A phenylalanine, set between a glutamate and a proline on a loop of the target, offered an aromatic surface in a site otherwise rich in charged side chains. The target was a xylose isomerase-like TIM barrel domain-containing protein from Herbaspirillum, and the binder was a 64-residue helical minibinder.

Target sequence: MSPVLVAASAYGADLVRRVGHADLVHVVAAAGASGFEIRRELFNGAEDLPALRALLDQHKLYSVYSAPIEMFRADGKFDREQIETAMDEAQQIGARYLKVSLGHFSAASDLQSLLRFVSQAPVEVLLENDQTPQGGRLEPIVSFFSLCTGNGYAFGMTFDMGNWRWNGVDPELAARTLAPHVRYVHCKGVRDDKGRLKAVPLQAQDTDWQQPIAHFPKGILRAIEFPLVDSDLEEVTHRYVAMLAAV

Starting binder: VVGEDFSSSPEDVERLIEVVDELSRDGMLPEAFQQIERFAKLNPGDQAAISKVLIASEDLFFAI

Co-folded model of the target and the binder:
């Protein structure tokens, strides 16, 4: 059985901001999940990160800290201040990973400053392919990992199987190409409604979403990152945790 | 209205949300992200406002 996390975004912004991540830890644990992805954009200002860590530890849950920030600014510079702030928060939470986006990476970017920072960081940073043109296209991401490897750093990735569609990238090709770097998988379905793509729940009868995962090591961390809408959150979460854990 | 500077005041945040939502509905998601990026550059210390913009559009909510 593979470890499954629940991304807090699955519960919707209204609920999470109203009750806070801490109040949802018991639902995530009772549903049989292995972890909880904490989302900075869902904070309401009343957070006590050391207390959240203690609660996650009490329930023996992994955590991943997701911050909606980019490693490289529009001018190509490494955004050290934003990443340092998120790193401190990740450390207070006790997160296994800090998940961020690539940003505006090119051959001219200050990769060495990034690599010096992450080589000494207390929490491993993962790059996620997002939906933006700069952070969701295959070629810049492949170039980034190639340059990291050439500099002796094994930079890790959060692979989001759904986000590729926003930039016309084939998720299967991306999985084959990026598999050596993948540490953590975001799972979602995608529906096309006349050129408007939407994140949707995985369908039990549809196994196409499993194809990218087959390229990754058995037991790779994976997260529910799609809406869980139900009057019984524990029950719906348990159902999808069981579905993802069996792949 | 693309390219307008928005402050982190509640009025400007609501106007930016409308701009971002309109761009998203028109299939101009890259332009919507550019507006958010511009807002964040001009208001670097206001994470609450940035978060509000990011979660306001269903099209953007799962983007990150």
């Amino acid at each position: 059985m593979s470890p499954v996390l629940v991304a807090a975004s699955a519960y919707g912004a209204d609920l999470v901001r109203r009750v806070g991540h801490a109040d949802l830890v018991h639902v995530v644990a009772a549903a049989g999940a292995s972890g909880f992805e904490i989302r900075r954009e869902l904070f309401n200002g009343a957070e006590d990160l050391p207390a959240l860590r203690a609660l996650l530890d009490q329930h023996k849950l992994y955590s991943v800290y997701s911050a909606p920030i980019e490693m490289f600014r529009a001018d190509g510079k490494f955004d050290r201040e934003q990443i340092e702030t998120a790193m401190d928060e990740a450390q207070q939470i006790g997160a296994r990973y800090l998940k961020v986006s690539l940003g505006h990476f090119s051959a001219a970017s200050d990769l060495q400053s990034l690599l010096r920072f992450v080589s000494q960081a207390p929490v491993e940073v993962l790059l996620e392919n997002d939906q933006t043109p700069q952070g969701g296209r295959l070629e810049p991401i492949v170039s980034f990992f190639s340059l990291c490897t050439g500099n002796g750093y094994a930079f890790g990735m959060t692979f989001d199987m759904g986000n590729w569609r926003w930039n016309g990238v084939d998720p299967e090709l991306a999985a084959r190409t990026l598999a050596p770097h993948v540490r953590y998988v975001h799972c979602k379905g995608v529906r096309d409604d006349k050129g408007r793509l939407k994140a949707v729940p995985l369908q039990a009868q549809d196994t196409d979403w499993q194809q990218p995962i087959a390229h990754f090591p058995k037991g790779i961390l994976r997260a529910i990152e799609f809406p869980l809408v139900d009057s019984d959150l524990e029950e719906v979460t348990h159902r999808y945790v069981a579905m993802l854990a069996a792949v | 209205v693309v390219g307008e500077d928005f402050s982190s005041s509640p009025e400007d945040v609501e106007r930016l949300i409308e701009v971002v939502d309109e761009l998203s509905r028109d299939g101009m998601l890259p332009e919507a992200f550019q507006q958010i990026e511009r807002f964040a550059k001009l208001n670097p210390g206001d994470q609450a406002a940035i978060s509000k913009v990011l979660i306001a559009s269903e099209d953007l909510f799962f983007a990150i």

All structures and binding outcomes here were predicted by computer, not measured.

At the outset, the binder's third helix laid Phe62 against that phenylalanine, the target's Phe226, while its second helix rested on the target loop from Gln131 to Pro133. Each mutant was made from the best design so far, the incumbent, and compared with it.

## Mutant 1: position 62

The first change put methionine in place of Phe62, which packed against the target's Ser9, Ala199, Glu225, Phe226 and Pro227 and made backbone hydrogen bonds to Gln131 and Lys188. It was predicted to weaken binding and was dropped. No reliable pose emerged, but a flexible chain may have filled this pocket less well than the ring.

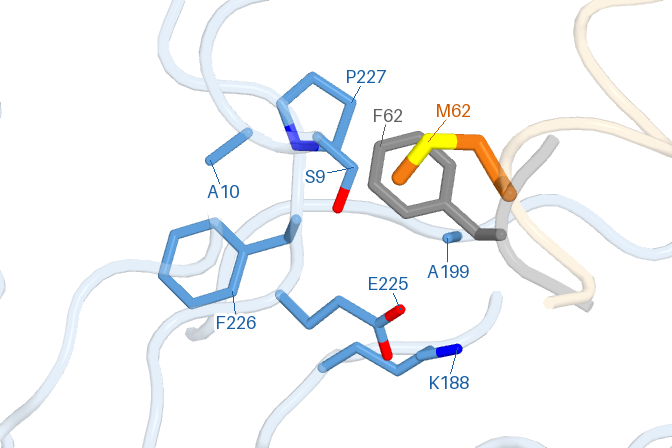
Methionine (orange) in place of the binder's Phe62 (gray), with target residues in blue, including Ala199, Phe226 and Pro227. In every panel, a dashed line is a polar contact in that particular model; a bond that most other predictions lack is treated as absent in the text.

## Mutant 2: position 35

Glutamate was introduced in place of Gln35, a second-helix residue with no lasting target contact. The calculation favored this mutant, which became the incumbent. The glutamate found no steady partner either, so the contacts did not explain the gain.

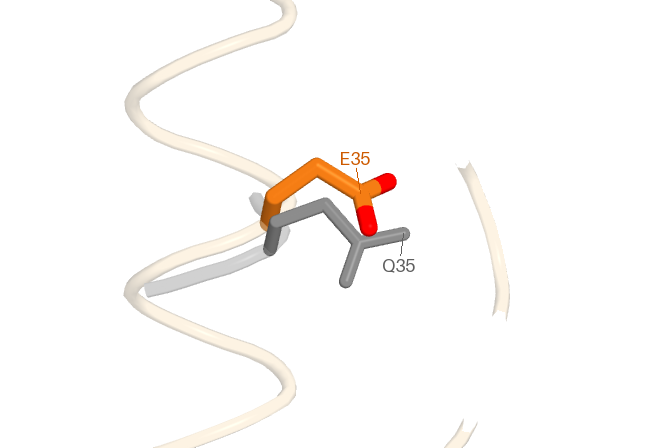
Glutamate in place of the binder's Gln35, with no target residue near enough to draw.

## Mutant 3: position 59

Asparagine went in place of Asp59, which formed a salt bridge from the third helix to the target's Arg196. Predicted binding weakened, and aspartate stayed. The mutant could not be placed with confidence; since asparagine is similar in shape, the lost charge was a plausible cause.

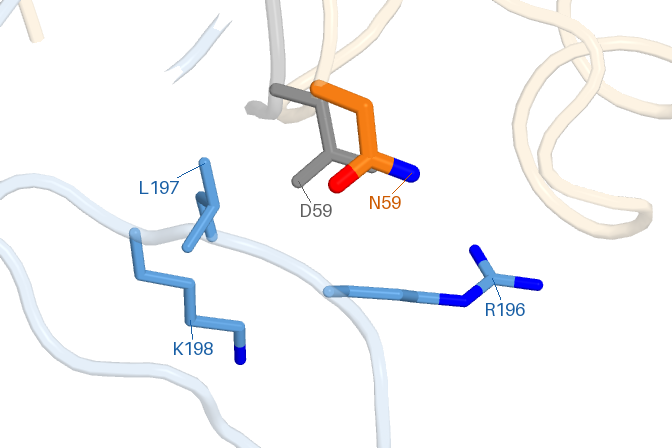
Asparagine in place of the binder's Asp59, beside the target's Arg196, Leu197 and Lys198.

## Mutant 4: position 37

This mutant had glutamine in place of Glu37, a second-helix residue that packed against and hydrogen-bonded to the target's His104, close to the like charge of Glu70. The calculation strongly disfavored it. The pose was uncertain, but the acid's pairing with His104 may have outweighed any repulsion from Glu70.

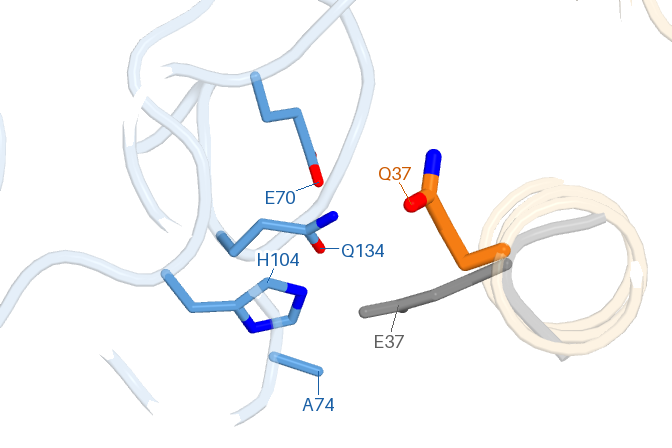
Glutamine in place of the binder's Glu37, overlaid on the earlier pose near the target's Glu70 and His104.

## Mutant 5: positions 29, 37 and 63

Three changes came together: glutamate in place of Leu29, leucine in place of Glu37 and serine in place of Ala63. Leu29 had touched the target's Trp166, Glu37 its His104, and Ala63 its Gln131 and Asn163. Binding was predicted to weaken greatly, and no dependable pose remained. Losing Glu37 might have sufficed, given the previous mutant, but the effects could not be separated.

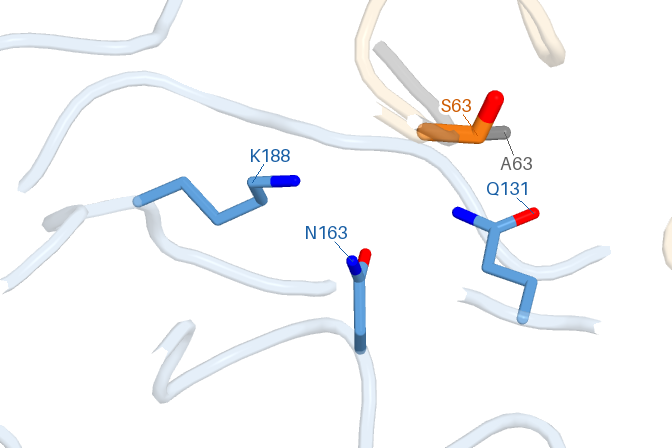
Serine in place of the binder's Ala63, with the target's Gln131, Asn163 and Lys188.

## Mutant 6: position 29

Alanine in place of Leu29 shortened the second-helix side chain that leaned on the target's Trp166. Predicted binding was essentially unchanged, and the incumbent stood. Alanine only grazed the tryptophan, suggesting that this contact contributed little.

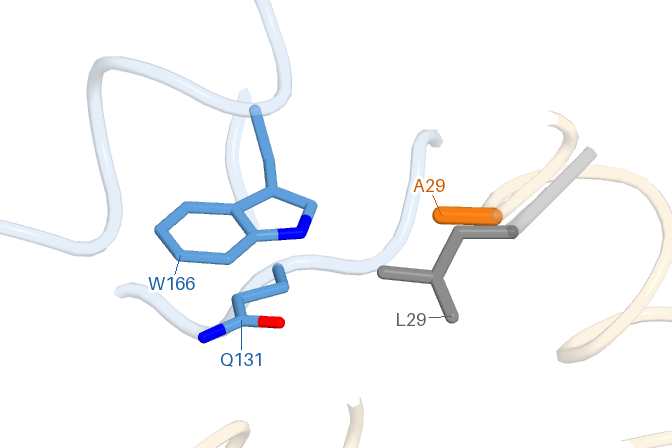
Alanine in place of the binder's Leu29, near the target's Gln131 and Trp166.

## Mutant 7: position 33

Lysine was put in place of Phe33, whose ring reached from the second helix to the target's Gln131 and Thr132. This change was heavily disfavored by the calculation. With no trustworthy pose, the cause could only be inferred: lysine lacked the flat packing face, and its charge would have been costly to bury.

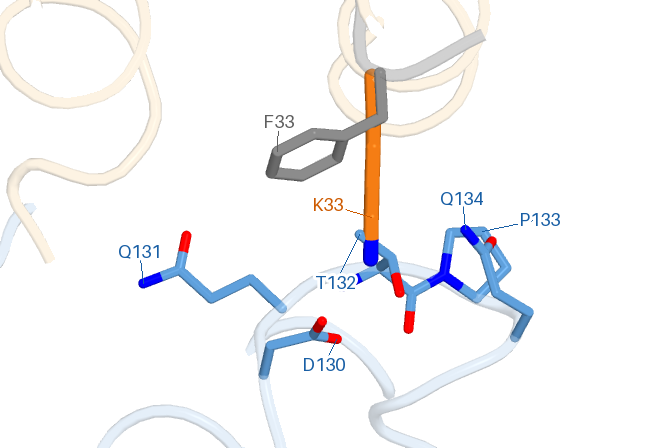
Lysine in place of the binder's Phe33, overlaid on the earlier pose beside target residues Asp130 to Gln134.

## Mutant 8: positions 47, 54 and 62

The third helix received lysine in place of Gln47, proline in place of Leu54 and leucine in place of Phe62. The old residues had, respectively, hydrogen-bonded to the target's Arg40, rested on Pro68 and occupied the Phe226 pocket. Predicted binding fell sharply, and the pose became unreliable. Proline probably disturbed the helix, though either companion change could also have hurt.

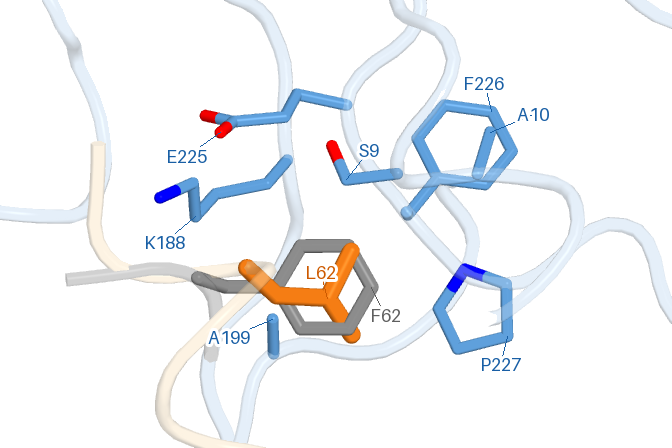
Leucine in place of the binder's Phe62, among the target's Ser9, Ala199 and Phe226.

## Mutant 9: positions 47, 62 and 64

Lysine in place of Gln47 was combined with lysine in place of Phe62 and histidine in place of Ile64. The first two sites met the target's Arg40 and Phe226 pocket; terminal Ile64 touched its Pro68 and made a backbone hydrogen bond to Arg39. The calculation strongly disfavored the set and gave no credible pose. Positive charges near the target's Arg40 and Lys188 may have been repelled.

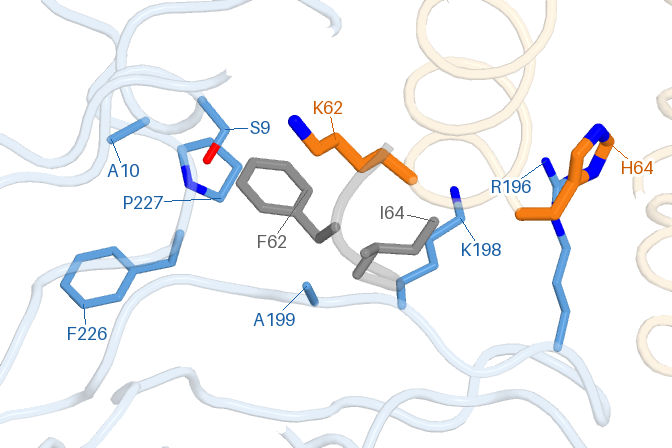
Lysine and histidine in place of the binder's Phe62 and Ile64, overlaid on the earlier pose with the target's Arg196, Lys198 and Phe226.

## Mutant 10: position 62

Asparagine in place of Phe62 exchanged the ring in the target's Phe226 pocket for a small amide. The change was predicted to strengthen binding greatly, and this mutant became the incumbent.

Asn62 kept only the contact with Ala199 and the backbone hydrogen bond to Lys188, and the binder shifted. Its Asp21 gained a salt bridge to the target's Arg196, its Gly27 a backbone hydrogen bond to Gln134, and its Leu29 packing against Thr132. Meanwhile its Pro30 and Phe33 left the target's Gln131 to Pro133 loop. The gain probably came from this new seating more than from the amide's own contacts.

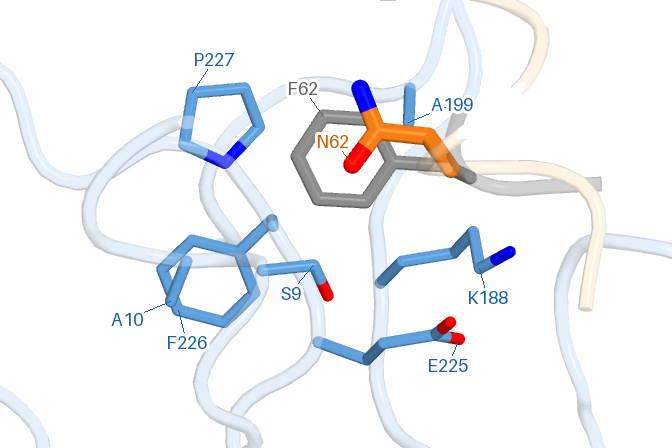
Asparagine in place of the binder's Phe62, with the target's Lys188, Ala199 and Phe226.

## Mutant 11: positions 28, 47 and 62

This mutant carried arginine in place of Met28, glutamate in place of Gln47 and phenylalanine in place of Asn62. Met28, in a loop, had no steady partner, Gln47 now merely brushed the target's Arg18, and Asn62 met its Lys188 and Ala199. The calculation favored the combination, and all three changes were carried forward.

The restored ring packed against the target's Ser9, Ala10, Ala199, Glu225, Phe226 and Pro227, and the backbones of Phe62 and Ala63 hydrogen-bonded to its Gln131. Arg28 and Glu47 made no stable contacts. Refilling the pocket may have helped, but no change was isolated.

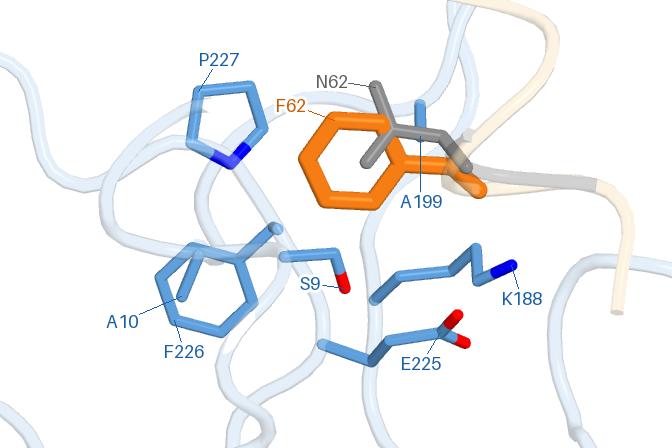
Phenylalanine in place of the binder's Asn62, among the target's Ser9, Ala10, Phe226 and Pro227.

## Mutant 12: positions 25, 61 and 64

Glutamate went in place of Arg25, isoleucine in place of Phe61 and serine in place of Ile64. Arg25, on the first helix, lay near the target's like-charged Arg196; Phe61 packed against its Ala13, Glu41 and Leu42, and Ile64 against Pro68. The mutant was predicted to bind more weakly. Glu25 formed a salt bridge with Arg196, but Ile61 traded Glu41 for Ser9, and Ser64 lost Pro68. Poorer packing apparently outweighed the better charge pairing.

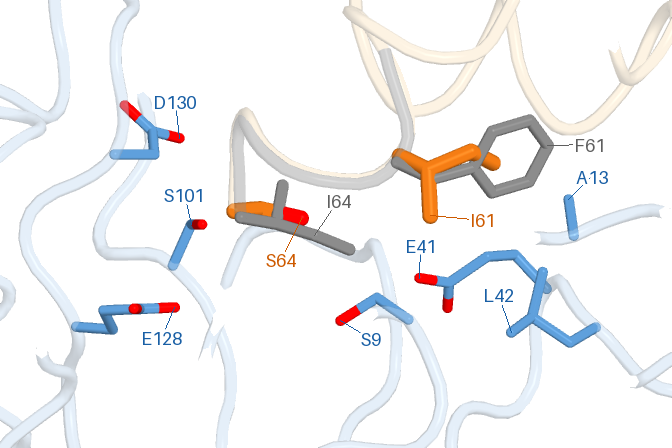
Isoleucine and serine in place of the binder's Phe61 and Ile64, with target residues including Ser9, Ala13, Glu41 and Leu42.

## Mutant 13: positions 29, 54 and 62

The changes were aspartate in place of Leu29, glutamate in place of Leu54 and methionine in place of Phe62. Leu29 touched the target's Thr132, Leu54 now lay on its Ala13, Asp14 and Arg17, and Phe62 filled the pocket. The calculation disfavored this mutant. Glu54 paired with Arg17 but sat near the like charge of Asp14, Met62 missed Ala10, and the backbone hydrogen bonds to Gln131 disappeared. The repulsion or either loss could have contributed.

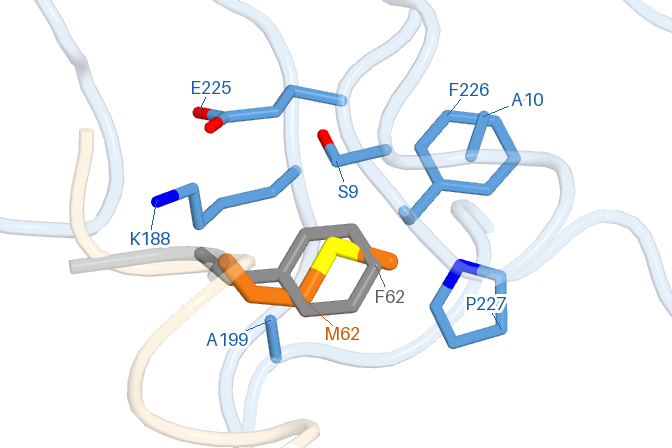
Methionine in place of the binder's Phe62, near the target's Ala10, Lys188 and Phe226.

## Mutant 14: positions 29, 54 and 61

Phenylalanine in place of Leu29 accompanied lysine in place of Leu54 and tyrosine in place of Phe61. Leu29 had met the target's Thr132, and the other two the surface around its Ala13. A large loss of predicted binding followed. Yet these positions kept their partners, Phe29 also reached the target's Gln131, and the binder's Glu47 gained a salt bridge to Arg17. The contacts left the result unexplained.

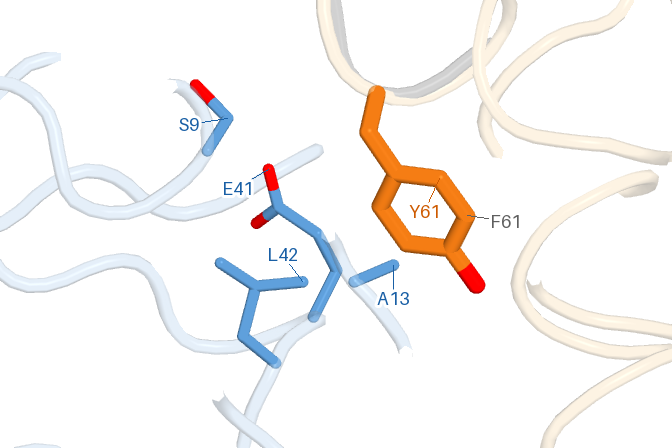
Tyrosine in place of the binder's Phe61, beside the target's Ser9, Ala13, Glu41 and Leu42.

## Mutant 15: positions 21, 30 and 62

Asparagine was put in place of Asp21, tryptophan in place of Pro30 and glutamate in place of Phe62. Asp21 had paired with the target's Arg196, Pro30 had touched its Glu70, and Phe62 had occupied the pocket. Together the changes were predicted to weaken binding severely.

Asn21 lost the salt bridge, although the binder's Asp59 took up Arg196, and Glu62 kept only its backbone hydrogen bond to Lys188. Trp30 reached the target's Arg40, Pro68, Ile69 and Gln82, but this new packing seemingly could not offset the losses.

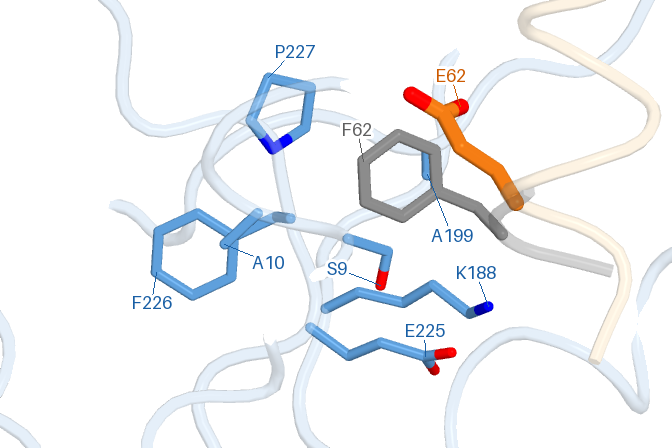
Glutamate in place of the binder's Phe62, with the target's Lys188, Glu225 and Phe226.

## Mutant 16: position 63

Methionine went in place of Ala63, which lay against the target's Gln131 and hydrogen-bonded through its backbone to Gln131 and Asn163. The calculation showed no real preference, so alanine stayed. Met63 kept the packing and backbone pairing with Gln131, though not the bond to Asn163, and its longer side chain found no new partner.

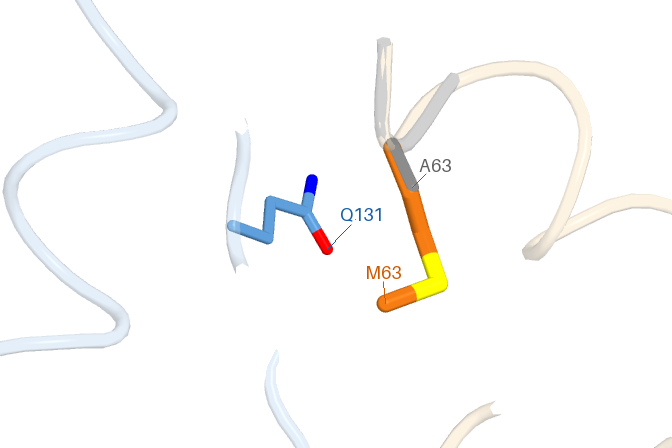
Methionine in place of the binder's Ala63, next to the target's Gln131.

## The resulting design

The best design was mutant 11, predicted to bind far more strongly than the start. It carried arginine in place of Met28, glutamate in place of Gln35 and glutamate in place of Gln47.

Final binder: VVGEDFSSSPEDVERLIEVVDELSRDGRLPEAFQEIERFAKLNPGDEAAISKVLIASEDLFFAI

None of these residues touched the target steadily, yet the binder sat differently, so their influence was probably indirect.

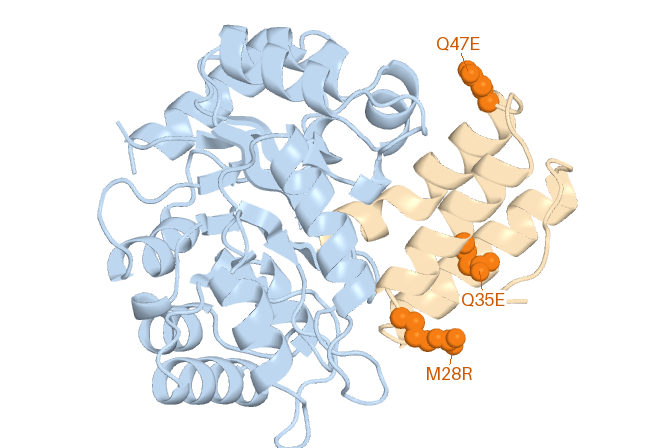
The final complex, with the target pale blue, the binder pale orange and the side chains that differ from the start as orange spheres.

The predictions favored an interface carried by the end of the binder's third helix: phenylalanine at 61 against the target's Ala13, Glu41 and Leu42, phenylalanine at 62 in the Phe226 pocket, and isoleucine at 64 on Pro68. This segment's backbone hydrogen-bonded to the target's Arg39, Gln131, Asn163 and Lys188, and alanine sufficed at 63. The ring at 62 was not indispensable, since asparagine was strongly favored with a shifted pose, whereas every mutant bearing methionine, leucine, lysine or glutamate there was disfavored.

Around this core, the favored design set acids at binder positions 21 and 59 against the target's Arg196 and Lys198, leucine at 54 on the helix bearing Ala13, and phenylalanine at 33 against Glu41 and Pro68. Single changes made before the shift argued against neutralizing the binder's Glu37 or Asp59 and against lysine at 33. Combined changes warned, less specifically, against proline or charge at 54, and against giving up nonpolar packing for a new salt bridge.